Side-chain changes in a minibinder directed at a fish leucine-rich repeat protein

The surface covered by the binder was made up of short strands and their adjoining loops, and it presented a mixture of charged, polar and aromatic side chains. It belonged to the NACHT, LRR and PYD domains-containing protein 14-like of Betta splendens, and the sequence used may represent a single domain of that protein.

The target sequence was: MKSNPSHLKYLNLSHNKLQDSGVKHLCRFLESRDCRLGTLRLSWCSLSEISCDSLGSALKSNPSHLKHLDLSDNKLQDSGVKHLCRCLESRDCQLETVRLHYCSLSEISWFYLSEALKCNPSLLTQLDLRGNVRDRYSVRLCYQEQCPDCRPLILRCIW

The starting design, a helical minibinder of 77 residues, was: PSRLEDALKEIYEIQRAPEKASGEIYERAIRVVREEAPKDEADAIERLLRKLRKGEASNNERDELRDETDAAMDALQ

Structure prediction before any mutation:
Amino acid sequence: MKSNPSHLKYLNLSHNKLQDSGVKHLCRFLESRDCRLGTLRLSWCSLSEISCDSLGSALKSNPSHLKHLDLSDNKLQDSGVKHLCRCLESRDCQLETVRLHYCSLSEISWFYLSEALKCNPSLLTQLDLRGNVRDRYSVRLCYQEQCPDCRPLILRCIW
Amino acid sequence: PSRLEDALKEIYEIQRAPEKASGEIYERAIRVVREEAPKDEADAIERLLRKLRKGEASNNERDELRDETDAAMDALQ
């Protein structure tokens, strides 16, 4: 009655101080075979790279439905992005959009993401990294060039 | 970059520290968005910015403002 998780397709917990411990509880739901969540928004949740480790593992174990992920405005850092890349490089990954505004990322995160996308070129069409510190950055759509059947990636890195 | 692109970037900065932005900054951003953004996004952005300035925007409304700002930025592309 209180939970019927197999029908939940959209979850927006943004602007709640979940912290890493709250995300750990959410990850138990994400790992459930009953979870059919297509969109997850966790912006402004006081998360760190620890949450990315938990989320990456959960999404890798149950990848089949989530298409849209927003982790904006959390201090994930480059190490957090590296954890998420384990999910993104999986052939089972269904993610189509990833938003990471203001996550304390550098160009190192772009290297991690580009390598993951080369491993799994099939579905991601939007990647939004705006509001992160960047020293020098090469925006490339070589993903499209290396996979002629893939859709163009809309990459947003600079304001 | 267009005037609209600059205004939308300013709106992202307003969202991060709404109380630090002056009323003049809010009204300038609203004016440019009204003049240059698609009507649906402009209407939503103006309403949400005015609530944000007054301290009356809920957490969900702050998230909505980001979405509308993104939609307007996407239309530039």
């Amino acid at each position: 009655m209180k939970s019927n998780p197999s029908h939940l397709k959209y979850l927006n917990l943004s602007h709640n101080k979940l912290q890493d411990s709250g995300v750990k509880h959410l990850c138990r739901f994400l790992e459930s075979r009953d979870c059919r969540l297509g969109t997850l928004r966790l912006s402004w949740c006081s998360l760190s790279e620890i949450s990315c480790d938990s989320l990456g593992s959960a999404l890798k174990s149950n990848p089949s439905h989530l298409k849209h992920l927003d982790l904006s405005d959390n201090k994930l850092q480059d190490s957090g992005v590296k954890h998420l890349c384990r999910c993104l490089e999986s052939r089972d990954c269904q993610l189509e959009t990833v938003r990471l505004h203001y996550c304390s990322l550098s160009e190192i995160s772009w290297f991690y993401l580009s390598e993951a996308l080369k491993c799994n070129p099939s579905l991601l069409t939007q990647l939004d990294l705006r509001g992160n510190v960047r020293d020098r950055y090469s925006v490339r759509l070589c993903y499209q060039e290396q996979c002629p059947d893939c859709r163009p990636l809309i990459l947003r890195c600079i304001w | 970059p267009s005037r609209l692109e600059d205004a939308l970037k300013e709106i992202y900065e307003i969202q991060r520290a709404p109380e630090k932005a002056s009323g003049e900054i809010y009204e300038r951003a609203i004016r440019v968005v009204r003049e240059e953004a698609p009507k649906d996004e402009a209407d939503a952005i103006e309403r949400l910015l005015r609530k944000l300035r007054k301290g009356e925007a809920s957490n969900n409304e702050r998230d909505e403002l980001r979405d509308e700002t993104d939609a307007a930025m996407d239309a530039l592309q």

All structures and changes in binding described here were predicted by a computational model, and none was observed experimentally. Each candidate was made from the best design so far, termed the incumbent, and compared with it. The first incumbent was the starting design, which could not be placed on the target with confidence.

Were the binder to take on E13Q, the predicted result would be essentially no change in binding. The change replaced an acid in the first helix with an amide of similar size. Neither version had a reliable position on the target, so no contacts could be compared, and the starting design remained the incumbent.

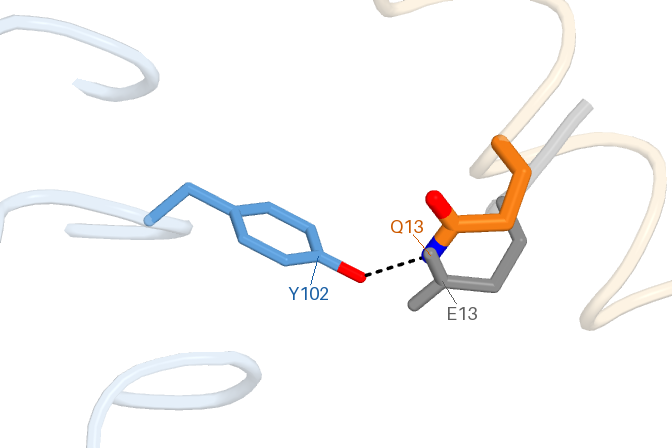
The binder's E13Q change near target Tyr102, with the old side chain in gray, the new one in orange and target residues in blue. Here and below, any dashes link polar atoms that lie close in one sampled model; the text counts only contacts that most of the models share.

Modeling suggested that, upon R62K/D63T/R66E, the binder gained affinity for the target. A defined complex now emerged, with all three positions of the fourth helix facing the target. The binder's Lys62 lay against target His15, and its Thr63 grazed target Asn12, Ser14, His15 and Arg41. Its Glu66 formed hydrogen bonds with target His15 and Trp44. A carboxylate can accept such bonds from the ring NH groups of histidine and tryptophan, whereas arginine is a donor, and removing positive charge may also have eased the approach to an arginine-rich surface. The credit could not be divided among the three changes, which were carried forward together as the new incumbent.

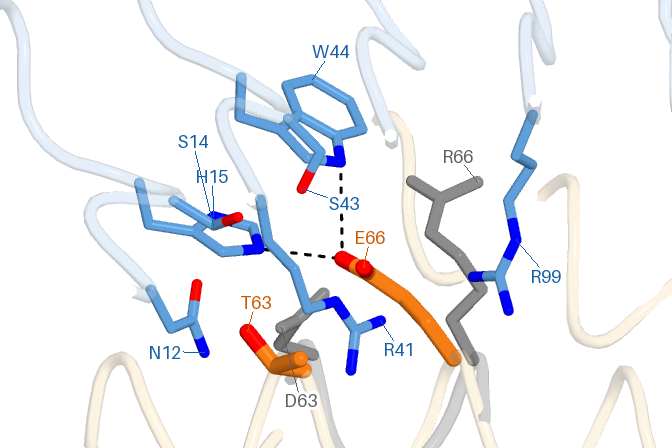
The binder's R66E and D63T changes, with target Asn12, Ser14, His15, Arg41, Ser43, Trp44 and Arg99.

For the D67S variant, the computed strength of binding shrank sharply. In the incumbent, Asp67 of the fourth helix formed salt bridges with target Arg41 and Arg99, both on strands. Serine is shorter and uncharged, and with it the binder no longer docked reliably. The pairing of this acid with the arginines appeared to anchor the helix, and Asp67 was kept.

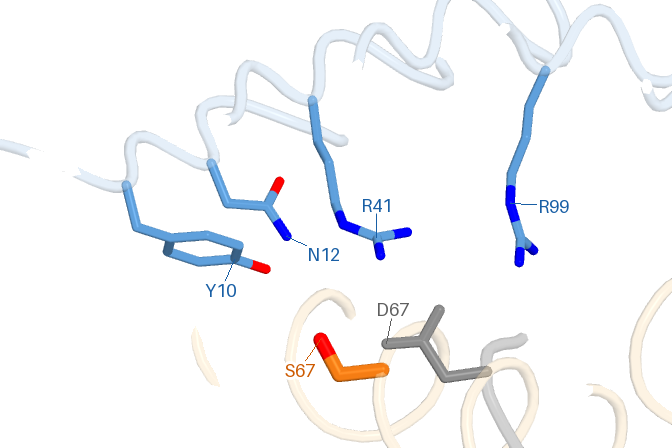
The binder's D67S change, with target Tyr10, Asn12, Arg41 and Arg99.

The complex between the target and the E66Q variant was predicted to be less tight than that of the incumbent. The binder's Glu66 had been hydrogen bonded to target His15 and Trp44, while the glutamine variant had no well-defined placement. Glutamine has the same reach but lacks the charge and exchanges one acceptor oxygen for a donor group. This suggested that the carboxylate itself mattered, and Glu66 stayed.

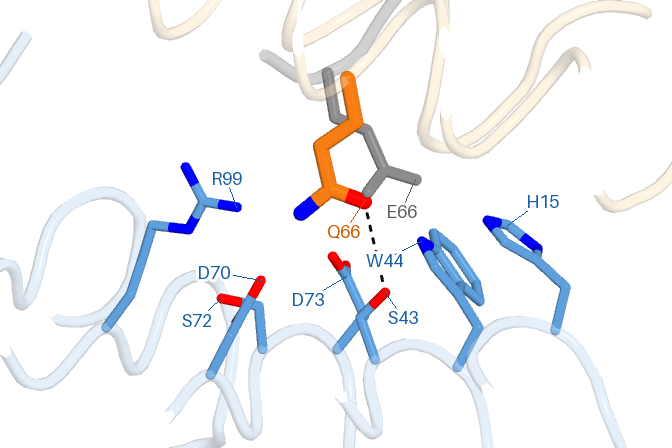
The binder's E66Q change, with target His15, Ser43, Trp44, Asp70, Ser72, Asp73 and Arg99.

K9Y probably impaired binding, according to the model. Lys9, in the binder's first helix, had rested against target Trp159, and with tyrosine there the arrangement of the complex became uncertain. The flexible hydrocarbon stem of lysine can lie along an indole ring, which a stiff aromatic side chain may have been unable to do from this position. The change was not adopted.

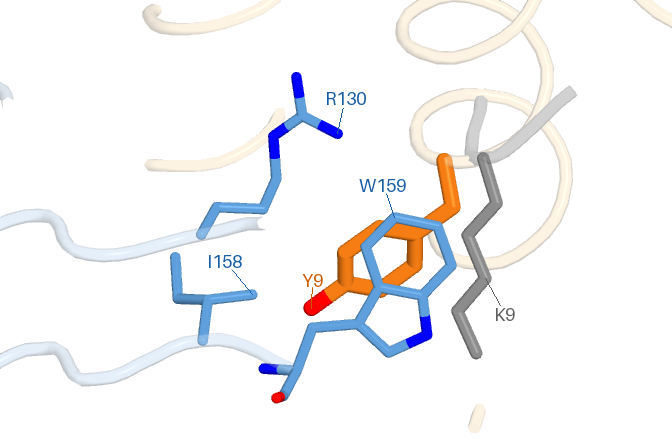
The binder's K9Y change, with target Arg130, Ile158 and Trp159.

Were the binder to take on N60T/D74S/Q77H, the expected result would be a large loss of binding. In the incumbent's fourth helix, Asn60 only brushed target Asn12, but Asp74 formed salt bridges with target Arg130 and Arg156 and lay against the latter. The binder's terminal Gln77 also lay against Arg156 and was hydrogen bonded to it. The variant could not be placed dependably and was discarded. Removing an acid from between arginines was a plausible cause, although none of the three changes could be singled out.

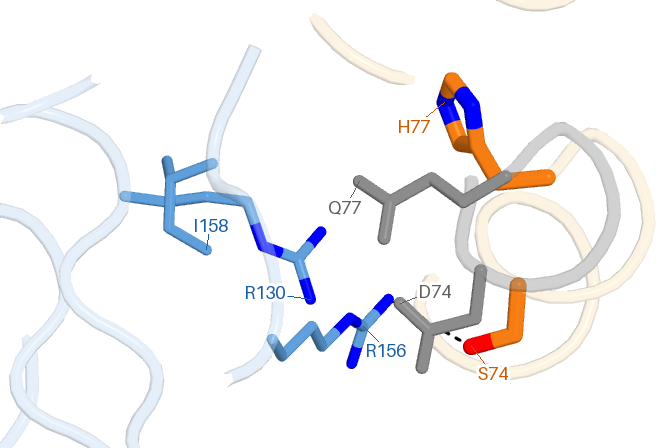
The binder's D74S and Q77H changes, with target Arg130, Arg156 and Ile158.

Modeling suggested that, upon D67E, the binder lost much of its affinity for the target. Glutamate preserved the charge with which Asp67 had engaged target Arg41 and Arg99, yet no convincing complex resulted. Taken with the serine variant, this implied that the site needed a negative charge at a particular distance from the helix, and that one extra methylene group was enough to misplace it. The incumbent stood.

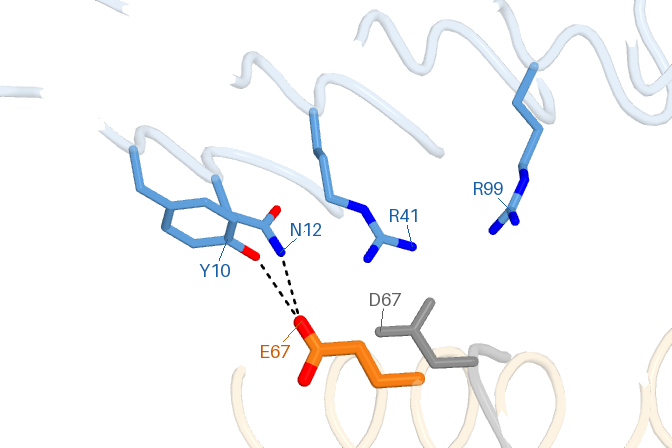
The binder's D67E change, with target Tyr10, Asn12, Arg41 and Arg99.

For the Y12L variant, the predicted strength of binding grew. Both the old tyrosine and the new leucine, in the first helix, made contact with target Trp159. The difference appeared on the fourth helix, where the binder's Asp70 now also met that tryptophan. The smaller leucine may have kept a nonpolar contact while letting the indole settle more closely between the helices. This candidate became the incumbent.

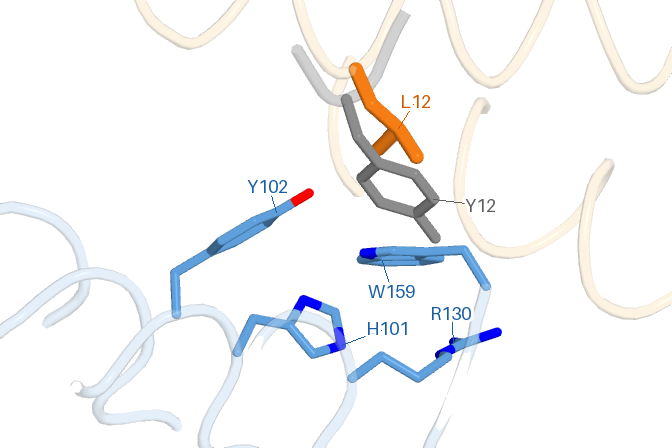
The binder's Y12L change, with target His101, Tyr102, Arg130 and Trp159.

The modeled complex between the target and the N60I/D67N/D74R variant was far less tight than that of the incumbent. The binder's Asn60 had lightly touched target Asn12, its Asp67 had paired with target Arg41 and Arg99, and its Asp74 with target Arg130 and Arg156. The variant neutralized one acid and turned the other into a positive charge facing arginines, and it found no dependable position. Lost attraction and added repulsion offered a likely explanation, but the share of each change was unknown. None was retained.

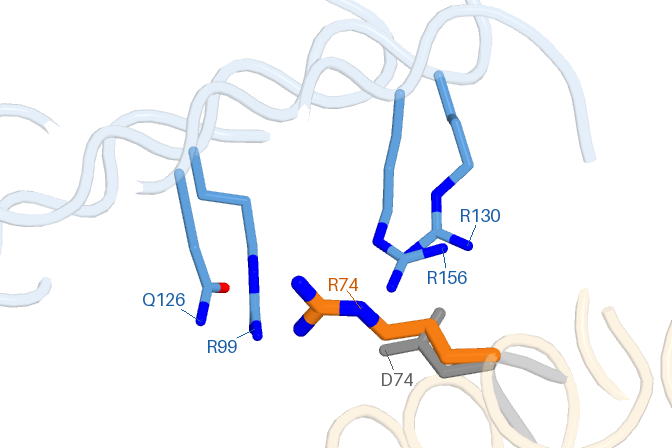
The binder's D74R change, with the variant laid onto the earlier design's pose beside target Arg99, Gln126, Arg130 and Arg156.

N60S probably impaired binding severely, to judge from the prediction. The binder's Asn60 made only a glancing contact with target Asn12, yet serine in its place left the docking unresolved. So slight a contact did not explain the size of the loss. The result also cautioned against blaming the acids alone in the two combined candidates that had altered this position. Asn60 was kept.

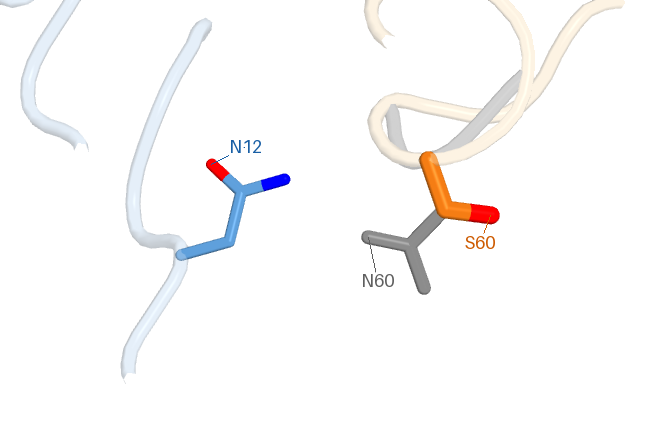
The binder's N60S change, with the variant laid onto the earlier design's pose beside target Asn12.

Were the binder to take on S2N, the model would expect a steep loss of binding. Neither serine nor asparagine, in the loop preceding the first helix, made lasting contact with the target. Serine often caps the start of a helix, but so does asparagine, and the contacts left this result unexplained. The incumbent was unchanged.

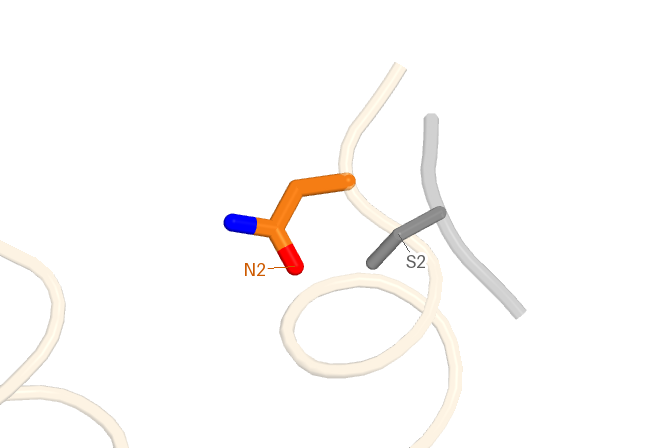
The binder's S2N change, with no target residue close enough to be drawn.

Modeling suggested that, upon L12M, the binder lost a great deal of affinity for the target. Whereas the binder's Leu12 had rested on target Trp159, methionine lay against target Arg130 instead. The binder's Asp70 and Met73 also lost their contacts with Trp159, and a new hydrogen bond from its Glu13 to target Tyr102 did not compensate. Of the residues tried here, compact, branched leucine seemed best at seating the tryptophan, bulky tyrosine less good, and flexible methionine unable to hold it. Leu12 was retained.

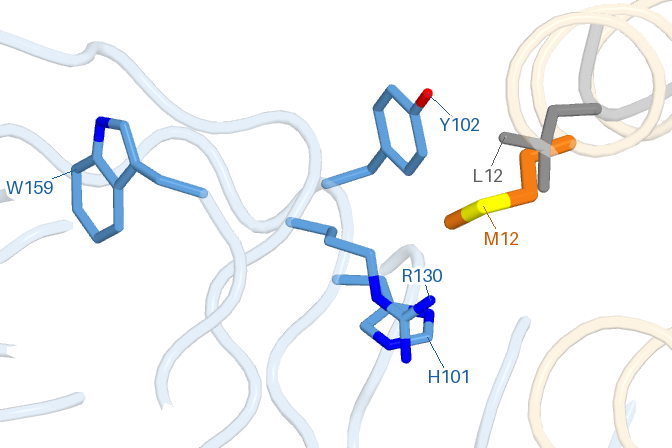
The binder's L12M change, with target His101, Tyr102, Arg130 and Trp159.

For the D70V variant, the computed strength of binding shrank markedly. Asp70, in the binder's fourth helix, had formed a salt bridge with target Arg99 and touched target Trp159, while the valine variant could not be positioned with any certainty. Besides lacking the charge, valine branches close to the backbone, which suits helices poorly and may have crowded the facing residues. The change was rejected.

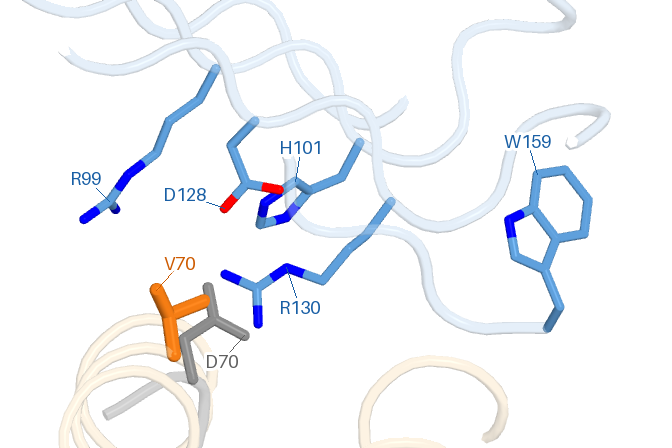
The binder's D70V change, with target Arg99, His101, Asp128, Arg130 and Trp159.

The complex between the target and the D70A variant was predicted to be tighter than that of the incumbent. The binder's Ala70 kept the contact with target Trp159 and gave up the salt bridge to target Arg99, which still had the binder's Asp67 as a partner. That bridge was therefore dispensable, and the result with valine more likely reflected shape than lost charge. Alanine favors helices and offers the indole a small nonpolar surface without burying a carboxylate beside it. This candidate became the incumbent.

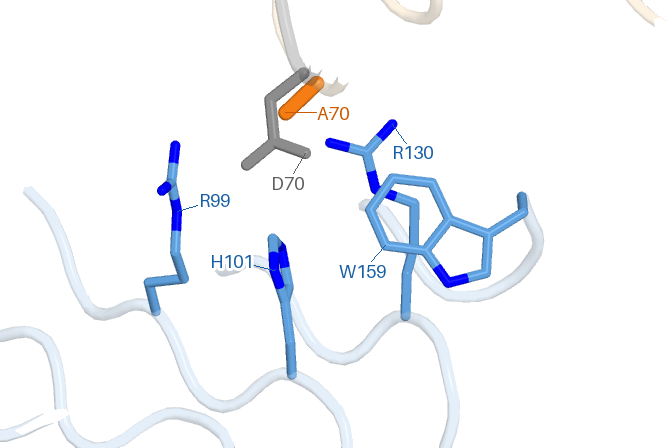
The binder's D70A change, with target Arg99, His101, Arg130 and Trp159.

By the model's estimate, Y26R probably impaired binding greatly. Tyr26, in the binder's second helix, had no persistent contact with the target, but the arginine variant lacked a trustworthy placement. No lost contact accounted for this, although the aromatic ring may have helped hold the binder's own helices together. Tyr26 was kept.

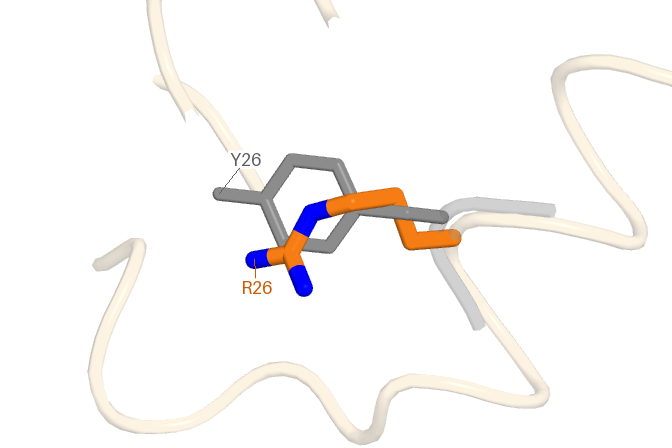
The binder's Y26R change, with the variant laid onto the earlier design's pose and no target residue close enough to be drawn.

Were the binder to take on I11V, its predicted binding would be about the same. Neither residue at this position in the first helix engaged the target steadily, and the removal of a methyl group appeared to be tolerated. A hydrogen bond between the binder's Gln77 and target Arg130 disappeared at no evident cost. As nothing was gained, the incumbent stayed.

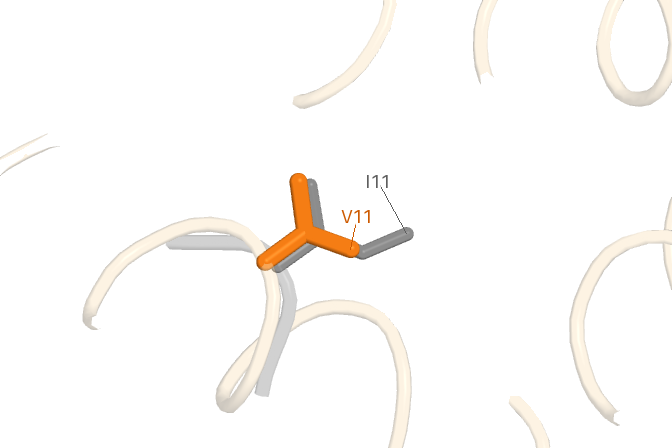
The binder's I11V change, with no target residue close enough to be drawn.

Modeling suggested that, upon P1S/E19H/R34K, the binder's affinity for the target fell substantially. Pro1 and Glu19 lay in loops of the binder and Arg34 in its second helix, and none had been in regular contact with the target. The variant nevertheless had no secure position. The loss could be traced neither to the interface nor to any one change, and all three were set aside.

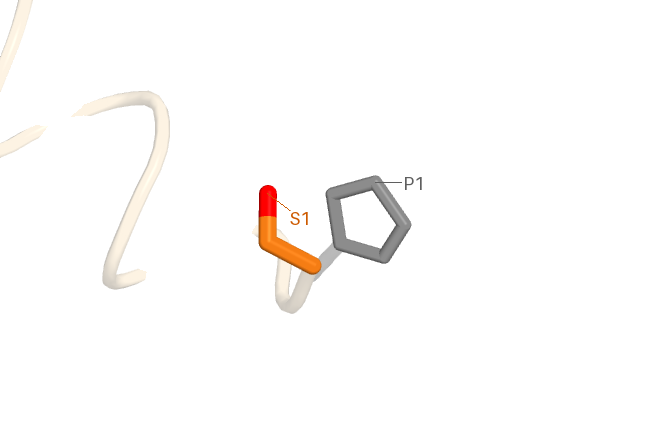
The binder's P1S change, with no target residue close enough to be drawn.

For the E10A variant, the expected strength of binding shrank greatly. Glu10, in the binder's first helix, made no sustained contact with the target, yet the alanine variant did not dock convincingly. The contacts gave no explanation, though the acid may have supported the binder's fold or its general attraction to a basic surface. Glu10 was kept.

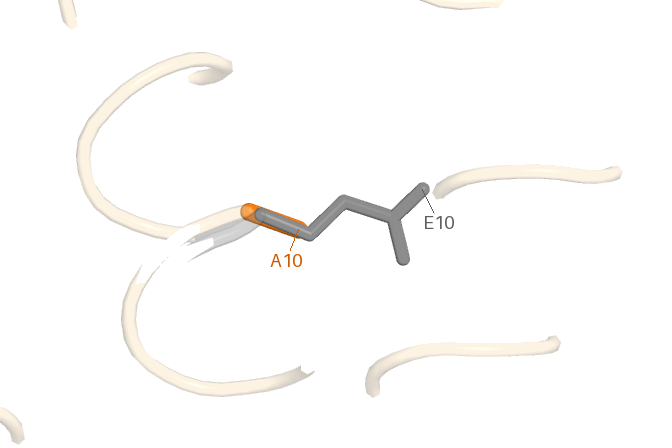
The binder's E10A change, with the variant laid onto the earlier design's pose and no target residue close enough to be drawn.

The best design overall thus carried Y12L/R62K/D63T/R66E/D70A. It was predicted to bind far better than the starting design, and its interface was modeled with confidence.

Its sequence was: PSRLEDALKEILEIQRAPEKASGEIYERAIRVVREEAPKDEADAIERLLRKLRKGEASNNEKTELEDETAAAMDALQ

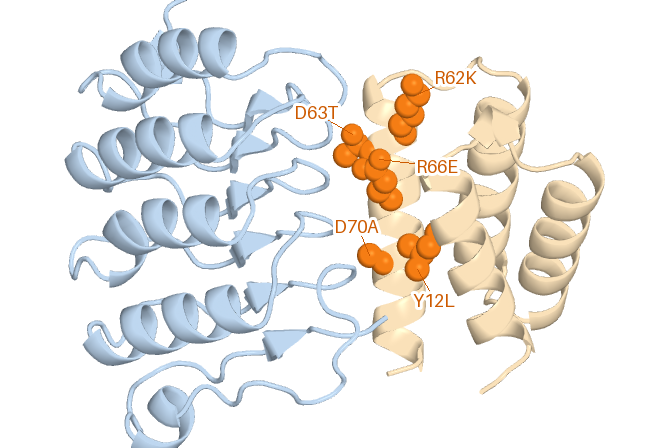
The whole final complex, with the target in pale blue, the binder in pale orange and the side chains that differ from the start as orange spheres.

Taken together, the predictions favored a binder whose fourth helix presented precisely placed acids. Position 67 called for aspartate against target Arg41 and Arg99, and position 66 for glutamate against target His15 and Trp44. The binder's Asp74, paired with target Arg130 and Arg156, also appeared worth preserving, although it was altered only alongside other positions. Around target Trp159, the model preferred close nonpolar packing from the binder's leucine at 12 and alanine at 70, together with the stem of Lys9 and with Met73.

Other binder residues completed the modeled interface without being tested singly. Arg16 lay against target Trp44 and Tyr102 and formed a salt bridge with target Asp73. Asn59 and Lys62 rested on target His15, the former also hydrogen bonding to its backbone, and Gln77 made hydrogen bonds to target Arg130 and Arg156 and to the backbone of Ile158.

The predictions disfavored neutralizing the binder's acids at 66 and 67, lengthening the one at 67, or placing tyrosine at 9, methionine at 12 or valine at 70. They also counseled against treating the binder's Ser2, Glu10, Tyr26 and Asn60 as free to vary, since the changes tried there brought large computed losses despite little or no contact with the target.